Mutating a minibinder against a RiboL-PSP-HEPN domain-containing protein

The target is a RiboL-PSP-HEPN domain-containing protein from Bacteroidota.

Target sequence: MNNQTAQILANECDDDLARIEKIIDVLTNTNPAVPFLTKYSIIKACGTLEQCFKIIISDFCTHNQNSQTKKFIDITFRESSINPNIDNIHKSLSRFDSTWNNTFKNLLRADPNIHRIKSSISSLNNARNQFAHGGNPGVTFNDVKDYFDDAKIIIDYIDQSVK

Starting binder: QLVKVKIVWVERSKDSDDYRPIDPVDFELTEEEFDLLKELFDEMHDNGGYDLVIDLDDDELEEEQ

In silico complex, binder last:
Amino acid sequence: MNNQTAQILANECDDDLARIEKIIDVLTNTNPAVPFLTKYSIIKACGTLEQCFKIIISDFCTHNQNSQTKKFIDITFRESSINPNIDNIHKSLSRFDSTWNNTFKNLLRADPNIHRIKSSISSLNNARNQFAHGGNPGVTFNDVKDYFDDAKIIIDYIDQSVK
Amino acid sequence: QLVKVKIVWVERSKDSDDYRPIDPVDFELTEEEFDLLKELFDEMHDNGGYDLVIDLDDDELEEEQ
Repeated sequence: MNNQTAQILANECDDDLARIEKIIDVLTNTNPAVPFLTKYSIIKACGTLEQCFKIIISDFCTHNQNSQTKKFIDITFRESSINPNIDNIHKSLSRFDSTWNNTFKNLLRADPNIHRIKSSISSLNNARNQFAHGGNPGVTFNDVKDYFDDAKIIIDYIDQSVK
Repeated sequence: QLVKVKIVWVERSKDSDDYRPIDPVDFELTEEEFDLLKELFDEMHDNGGYDLVIDLDDDELEEEQ
């Protein structure tokens, strides 16, 4: 990955998920804390995808730019709240450079697991939205791990596309 | 030995130190389970405004004699 900040954030999420997994193994899946740990993991995984997505684009756009340009990008994009679904990733890439979105489309279309990846990103975003409305999603902790593995593929395609 | 534990989501505002608890949950755990969860929560990385806070319930003070 070219963006080191995004790599660090993705690694931190992997570390947190690995620690949660170890605790769930000790507690067992029937422990009443497990749904709570699963909820945290959803927020962490989806939030990491969002931060990596925004940081890859904003770091590129602000590199070697004047402070006015950096401030504009930081306020309007880096600090914004964006659901990191595939449609919003397409829209954001296109708003900066249509060739970035074309590259991202081509990388995704060439992936033999495209349908699984799209399903994982959709499921991850839906799970976070259900928690925001006070619901309990029907996903397990192992589902969240699998969704984040696919989220890392999306992060890598964004990183390859922004040049 | 079971202890009563409260776990609280904390959503921090990016523009202030204000935060709001989300979905507080009360548990009964063994002391070993509490220690494991406390260690996990203390070592979790901050990710843009959500933290887990674990603390003993008020009733636990009556059980420590």

All structures and binding effects described here are computed, and none has been measured.

1. The first mutant is L37N/L40Y, in the binder's helix. Binder L37 packs against the target's own L37, and binder L40 lies on target R19, I20 and I23. Predicted binding is weaker, and the starting design remains the running best. The mutant has no reliable pose, so its contacts cannot be read. A polar asparagine may suit the hydrophobic patch poorly, or the tyrosine may be too bulky.

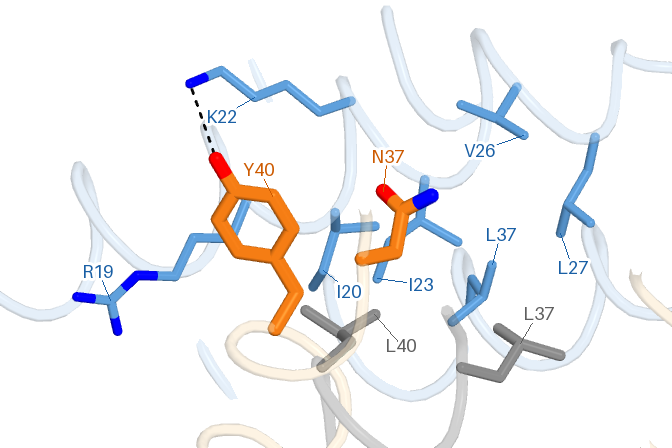
L37N/L40Y near target R19, I20, I23 and L37, with old side chains in gray, new ones in orange and target residues in blue. The close-ups each come from a single predicted structure, whose polar contacts are dashed; only those that persist from model to model count as bonds in the text.

2. P24S replaces a proline in the binder's second strand that has no persistent target contact. Predicted affinity is higher, and this becomes the running best. The serine only grazes target F36. Binder M44 gains target D16, while binder E33, L37 and F41 lose contacts. None of this clearly explains the gain, though removing proline may let the strand settle differently.

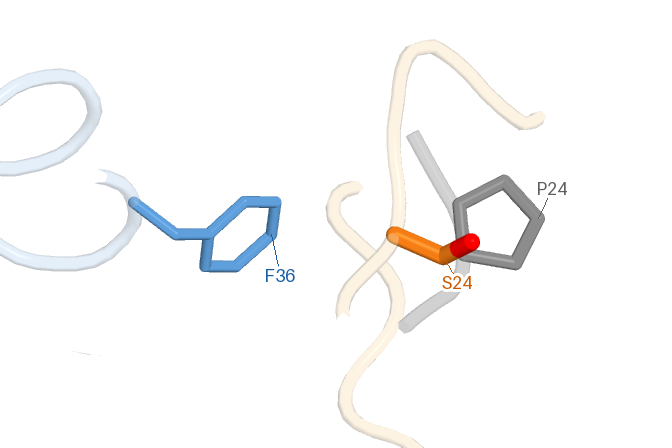
P24S beside target F36, with the old binder superimposed on the new pose.

3. S16T/L40E pairs a loop serine that makes no lasting contact with the helix leucine, which now rests on target R19, K22 and I23. Predicted binding is much stronger, and both mutations are carried forward. Binder E40 still packs on K22 and I23 and forms a salt bridge with R19, while binder E43 loses its own bridge to that arginine. Glutamate plausibly fits because its methylenes cover nonpolar surface and its carboxylate meets positive charge. Binder T16 stays off the target, making L40E the likelier cause, although it is not tested alone.

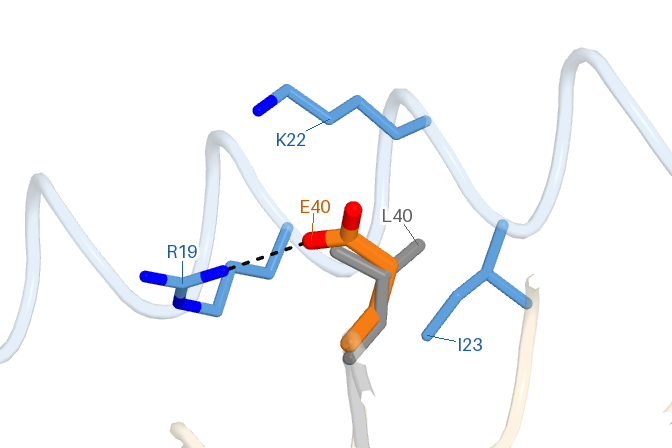
L40E with target R19, K22 and I23.

4. In E33Q/N47I, the helix glutamate being replaced packs on target V26, and the loop asparagine on target K44. Predicted affinity rises, giving a new running best. Binder Q33 stays on V26, while I47 reaches target E12 and C13 as well as K44. Binder Y50 also gains packing and a backbone hydrogen bond with target Y40. Isoleucine may be covering the cysteine and the aliphatic stems of the charged residues, but the loss of charge at binder position 33 could contribute too.

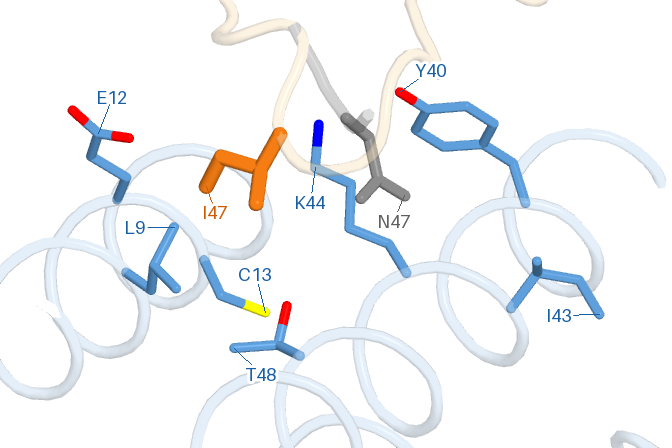
N47I among target E12, C13, K44 and T48.

5. S24I returns to the strand serine that brushes target F36. Predicted binding is essentially unchanged, so the serine stays. Isoleucine makes no more of F36 than serine does. That such different residues serve equally well suggests the earlier gain came from losing proline.

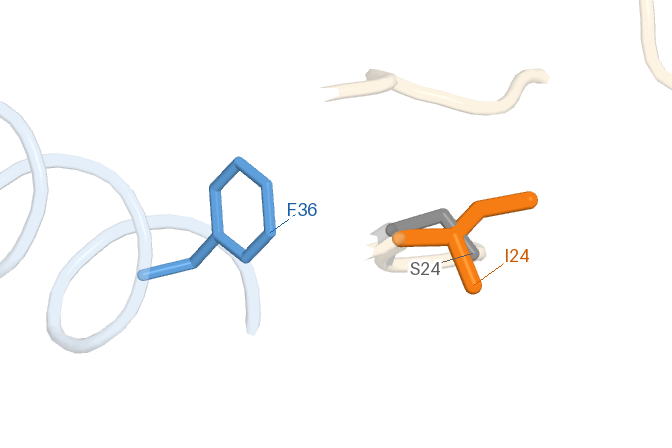
S24I next to target F36.

6. W9I/F41L shrinks two binder aromatics: W9, which spreads from the first strand over target F36, K39, Y40 and I43, and F41, which meets target I23 from the helix. There is no appreciable change in predicted affinity, and the running best stands. Binder I9 keeps F36, Y40 and I43 but gives up K39, and L41 only skims I23. Neither ring appears essential, though small gains and losses along the binder's strands may be offsetting one another.

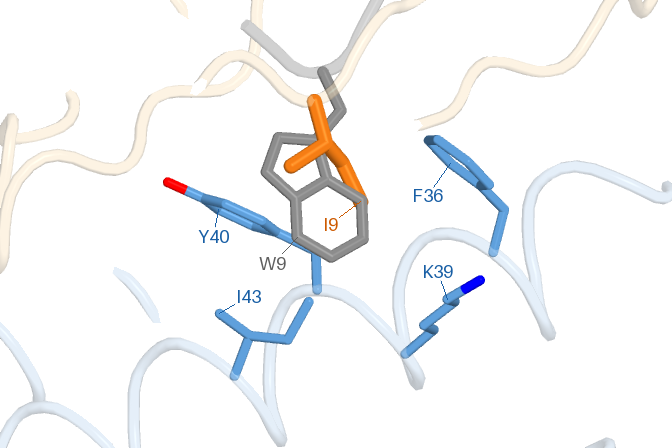
W9I facing target F36, K39, Y40 and I43.

7. Next is L29F/I47V. Binder L29, in the second strand, touches target L27, and binder I47 sits on target E12, C13 and K44. Predicted affinity is far lower, and neither mutation is kept. Binder F29 still packs on L27, while V47 exchanges C13 for target L9. These shifts seem small for such a drop. The shorter valine may fill its site less well, or the phenylalanine may crowd its surroundings.

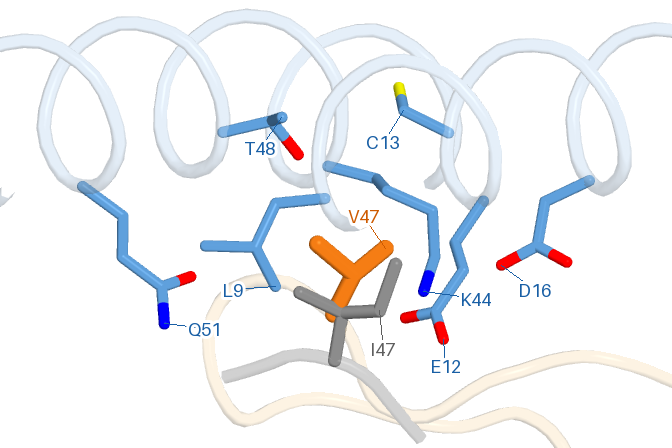
I47V with target L9, E12, C13 and K44.

8. V25M/L52R alters the binder's second and third strands, where V25 lies on target A33 and F36 and L52 on target Y40. The mutant has much weaker predicted binding and is set aside. Binder M25 adds target P32, but R52 has a backbone hydrogen bond to Y40 in place of the leucine's packing. Despite some new contacts elsewhere, binder F27 and L29 leave target L27, and binder I47 leaves target E12. A charge beside the aromatic patch may be costly, or the longer methionine may displace the sheet.

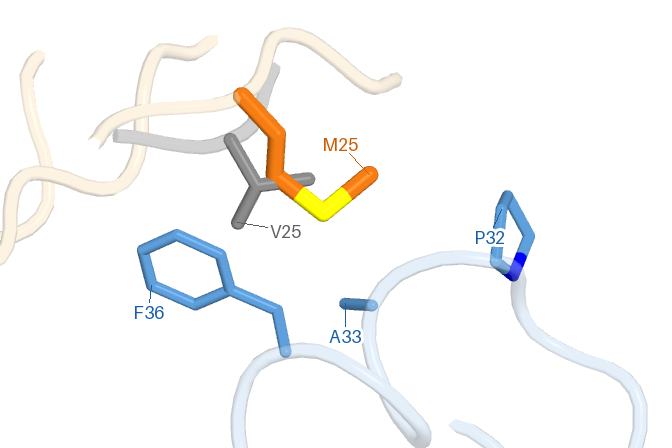
V25M over target P32, A33 and F36.

9. E40M/H45N changes two polar residues. Binder E40 pairs with target R19 and packs on I23, while the loop residue H45 packs on target E12 and D16, hydrogen bonds to D16, and makes backbone hydrogen bonds with D16 and K44. Predicted binding weakens sharply, so the running best is retained. Binder N45 reproduces the histidine's contacts, whereas M40 packs on target K22 and I23 without a salt bridge. Together with trial 3, this points to the value of the negative charge, though a cost from losing histidine cannot be excluded.

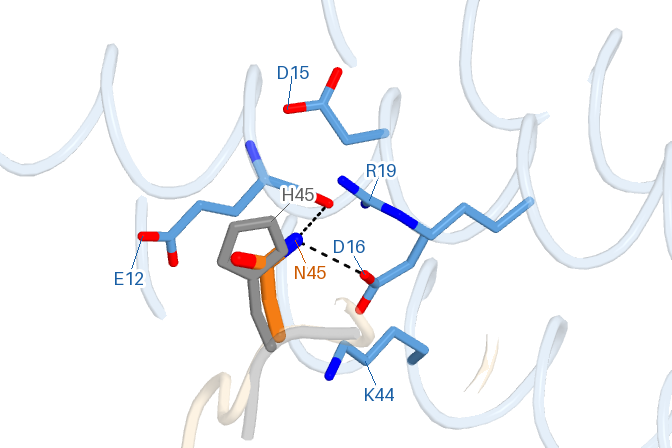
H45N near target E12, D16 and K44.

10. W9M/F27T acts on the binder's sheet, where W9 covers target F36, K39, Y40 and I43, and F27 contacts target L27, N31 and A33. Predicted affinity is higher, and the mutant takes over as the running best. Binder M9 holds F36, Y40 and I43, while T27 hydrogen bonds to N31 and packs on target P32. Binder E28 adds a backbone hydrogen bond to N31, and binder Q33 trades packing on target V26 for a hydrogen bond to its backbone. A small polar residue may suit the target's N31 loop better than a ring, though methionine's flexibility could also help.

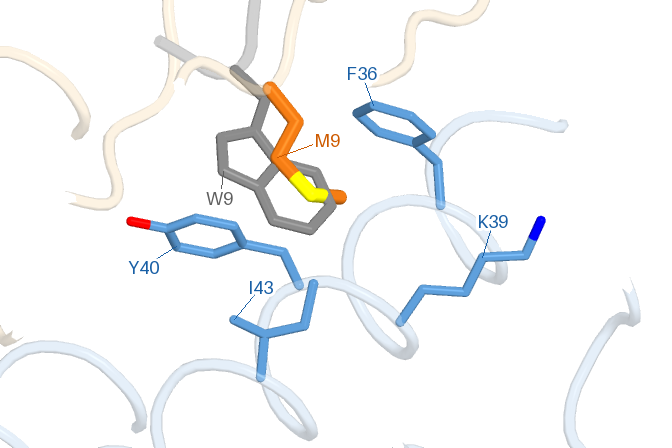
W9M against target F36, K39, Y40 and I43.

11. The mutant I7E/L29F replaces binder I7, which packs on target F36 from the first strand, and L29, now only lightly touching target L27 and N31. Predicted binding is far weaker, and the running best is unchanged. Binder E7 remains on F36 and F29 packs on L27, but binder T27 loses its hydrogen bond to N31 and its contact with target P32. A carboxylate against an aromatic ring is probably unfavorable. L29F, however, is shared with the large drop in trial 7, so it is suspect as well.

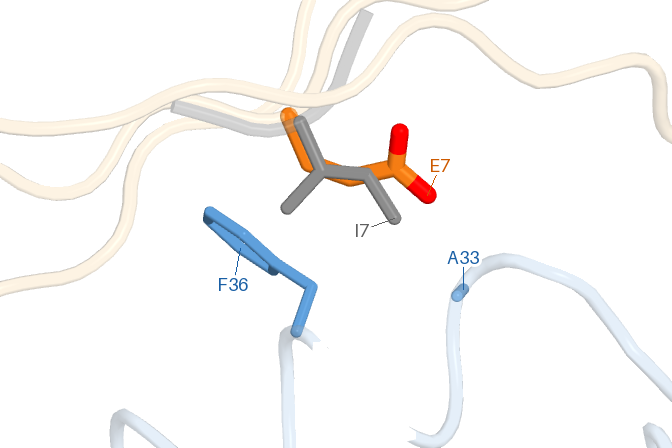
I7E beside target A33 and F36.

12. I7L/L36A swaps the isoleucine on target F36 for its isomer and truncates the helix leucine that packs on target V26. Predicted affinity falls, and the mutant is dropped. Binder L7 keeps F36, but A36 scarcely reaches target I23 and V26. Binder E40 loses a salt bridge to target K22, and binder Y50 and D51 lose backbone hydrogen bonds to target K44 and Y40. Alanine probably leaves the helix poorly seated, although leucine's different shape in the strand may matter too.

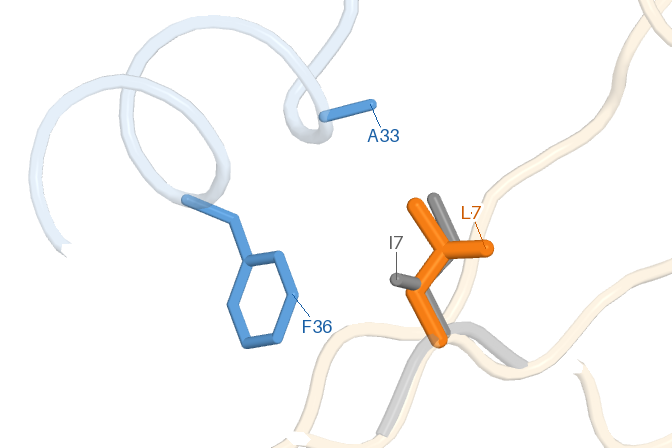
I7L with target A33 and F36.

13. F41I/E43Q changes two helix residues, F41 on target I23 and L37, and E43 on target R19. Predicted binding stays about level, and neither is adopted. Binder I41 makes only a glancing contact with I23, while Q43 keeps its packing on R19 and adds a hydrogen bond. As in trial 6, the ring at binder position 41 looks dispensable, unless the new bond is masking its loss.

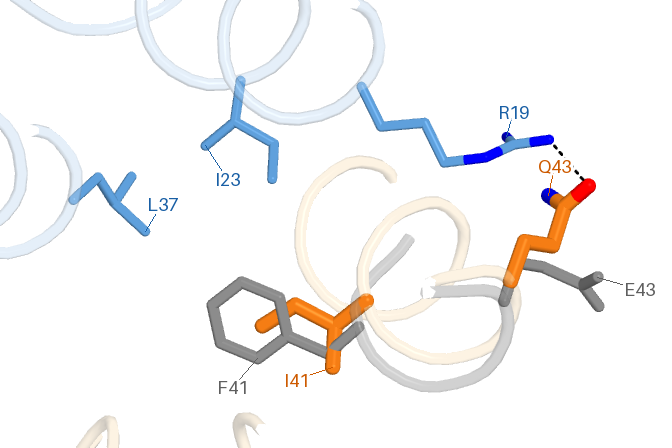
F41I/E43Q near target R19, I23 and L37.

14. In D26L/L36F, the outgoing strand aspartate just brushes target P32, and the helix leucine rests on target V26. Predicted affinity hardly moves, leaving the running best in place. Binder L26 remains marginal. Binder F36 spreads across target K22, I23 and V26, but binder E40 loses packing on target R19 and K22. The ring seems to gain about as much as its neighbor gives up.

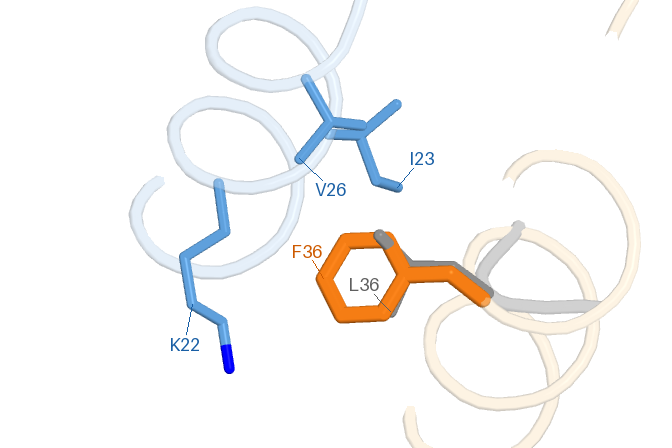
L36F against target K22, I23 and V26.

15. Y19F removes a hydroxyl from a residue in the binder's second strand that has no stable target contact. Predicted binding is much the same, and tyrosine is retained. The phenylalanine also stays clear of the target, so the hydroxyl presumably has little bearing on the interface.

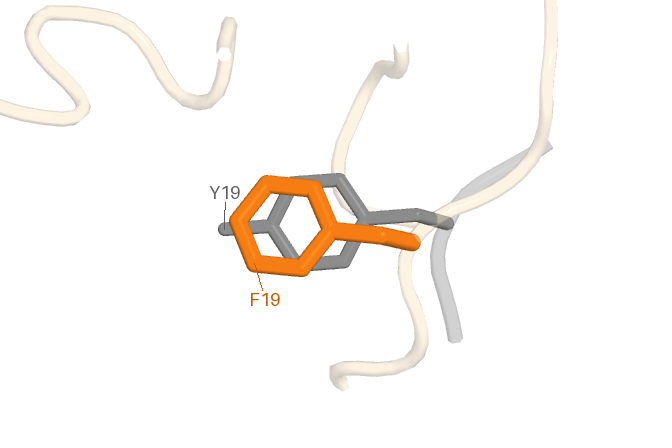
Y19F, with no target residue close enough to draw.

16. E43Q now appears alone, at the binder glutamate that packs on target R19. It leaves predicted affinity about where it was and is not carried forward. Glutamine again packs on R19 and hydrogen bonds to it. With binder E40 already supplying a counter-charge, another may be unnecessary. This also suggests that F41I is close to neutral in trial 13.

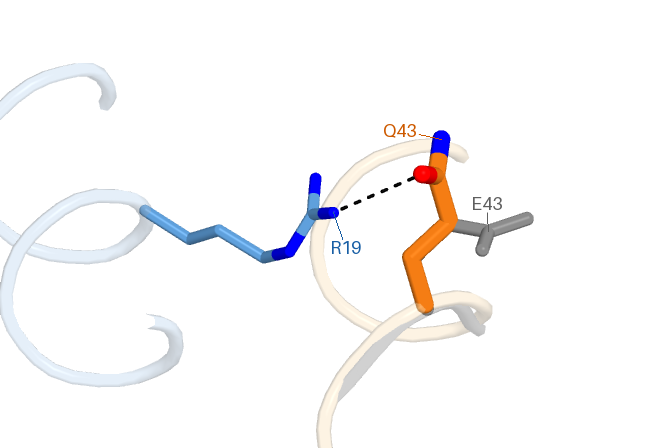
E43Q beside target R19.

17. Q65G strips the side chain from the binder's C-terminal residue, which makes no consistent contact with the target. No real difference in predicted binding follows, and the running best holds. Glycine makes no lasting contact either, as expected for a tail outside the interface.

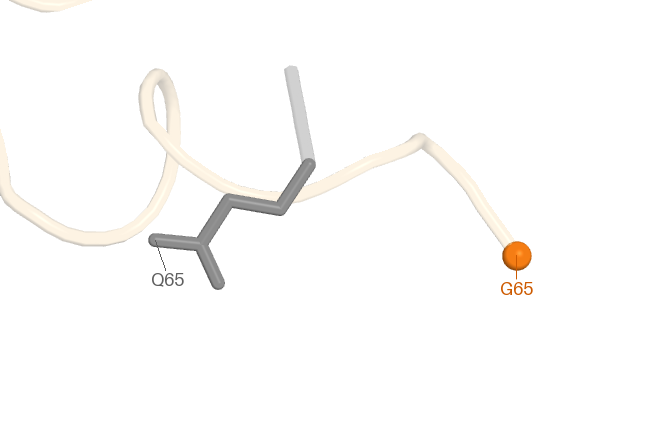
Q65G, with the old binder superimposed on the new pose and no target residue near enough to show.

18. E43K/I47Y reverses the charge of the binder residue on target R19 and enlarges the one packed on target E12, C13, K44 and T48. Predicted affinity is about the same, so neither mutation is kept. Binder K43 still packs on R19 despite their like charges. Binder Y47 moves to target L9 and makes a backbone hydrogen bond with K44, while binder Y50 and D51 lose theirs to target K44 and Y40. Both positions appear tolerant, though opposing effects could be cancelling.

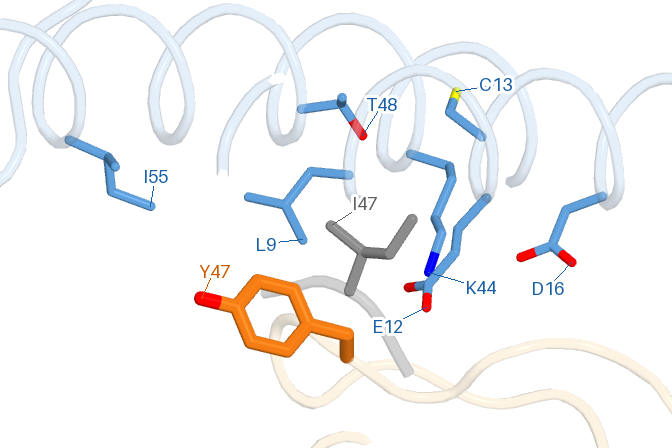
I47Y among target L9, E12, C13, K44 and T48.

The best design overall is the mutant from trial 10, carrying W9M/S16T/P24S/F27T/E33Q/L40E/N47I relative to the start. Its predicted binding is much stronger than the starting binder's, and its interface is modelled with confidence.

Final binder: QLVKVKIVMVERSKDTDDYRPIDSVDTELTEEQFDLLKEEFDEMHDIGGYDLVIDLDDDELEEEQ

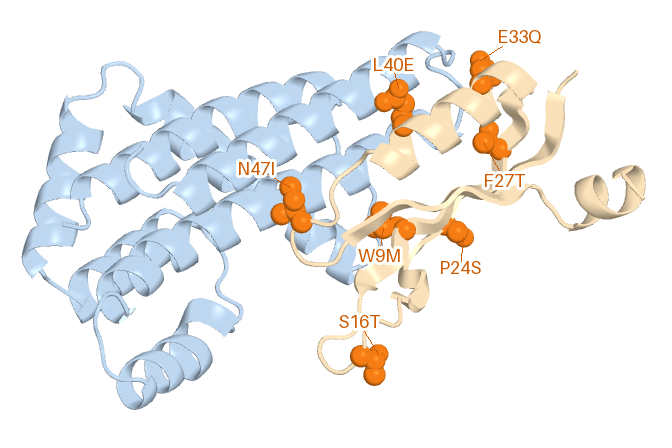
The final complex, with the target in pale blue, the binder in pale orange and side chains that differ from the start as orange spheres.

For this target, the predictions favor hydrophobic packing bordered by well-placed polar groups, although most of the evidence comes from paired mutations. The clearest preference is for glutamate at binder position 40, where it pairs with target R19 and K22 and lies on I23. Charge at binder position 43 matters little. Binder position 36 seems to need leucine or something larger on target V26, while position 41 accepts several hydrophobic residues.

Target F36, Y40 and I43 are best covered by nonpolar side chains, here binder I7, M9, V25, Y50 and L52, and position 9 need not be aromatic. At the target's N31 loop, the predictions favor a small hydrogen-bonding residue such as binder T27. On the other side, binder H45 hydrogen bonds to target D16, and binder position 47 does well with isoleucine against target E12, C13 and K44, with tyrosine apparently tolerated.

The predictions argue against proline at binder position 24 and, less certainly, against charges at 7 or 52, phenylalanine at 29, alanine at 36 and an uncharged residue at 40. L37N, V25M, H45N and I47V each appear only in pairs with weaker predicted binding, and also deserve caution.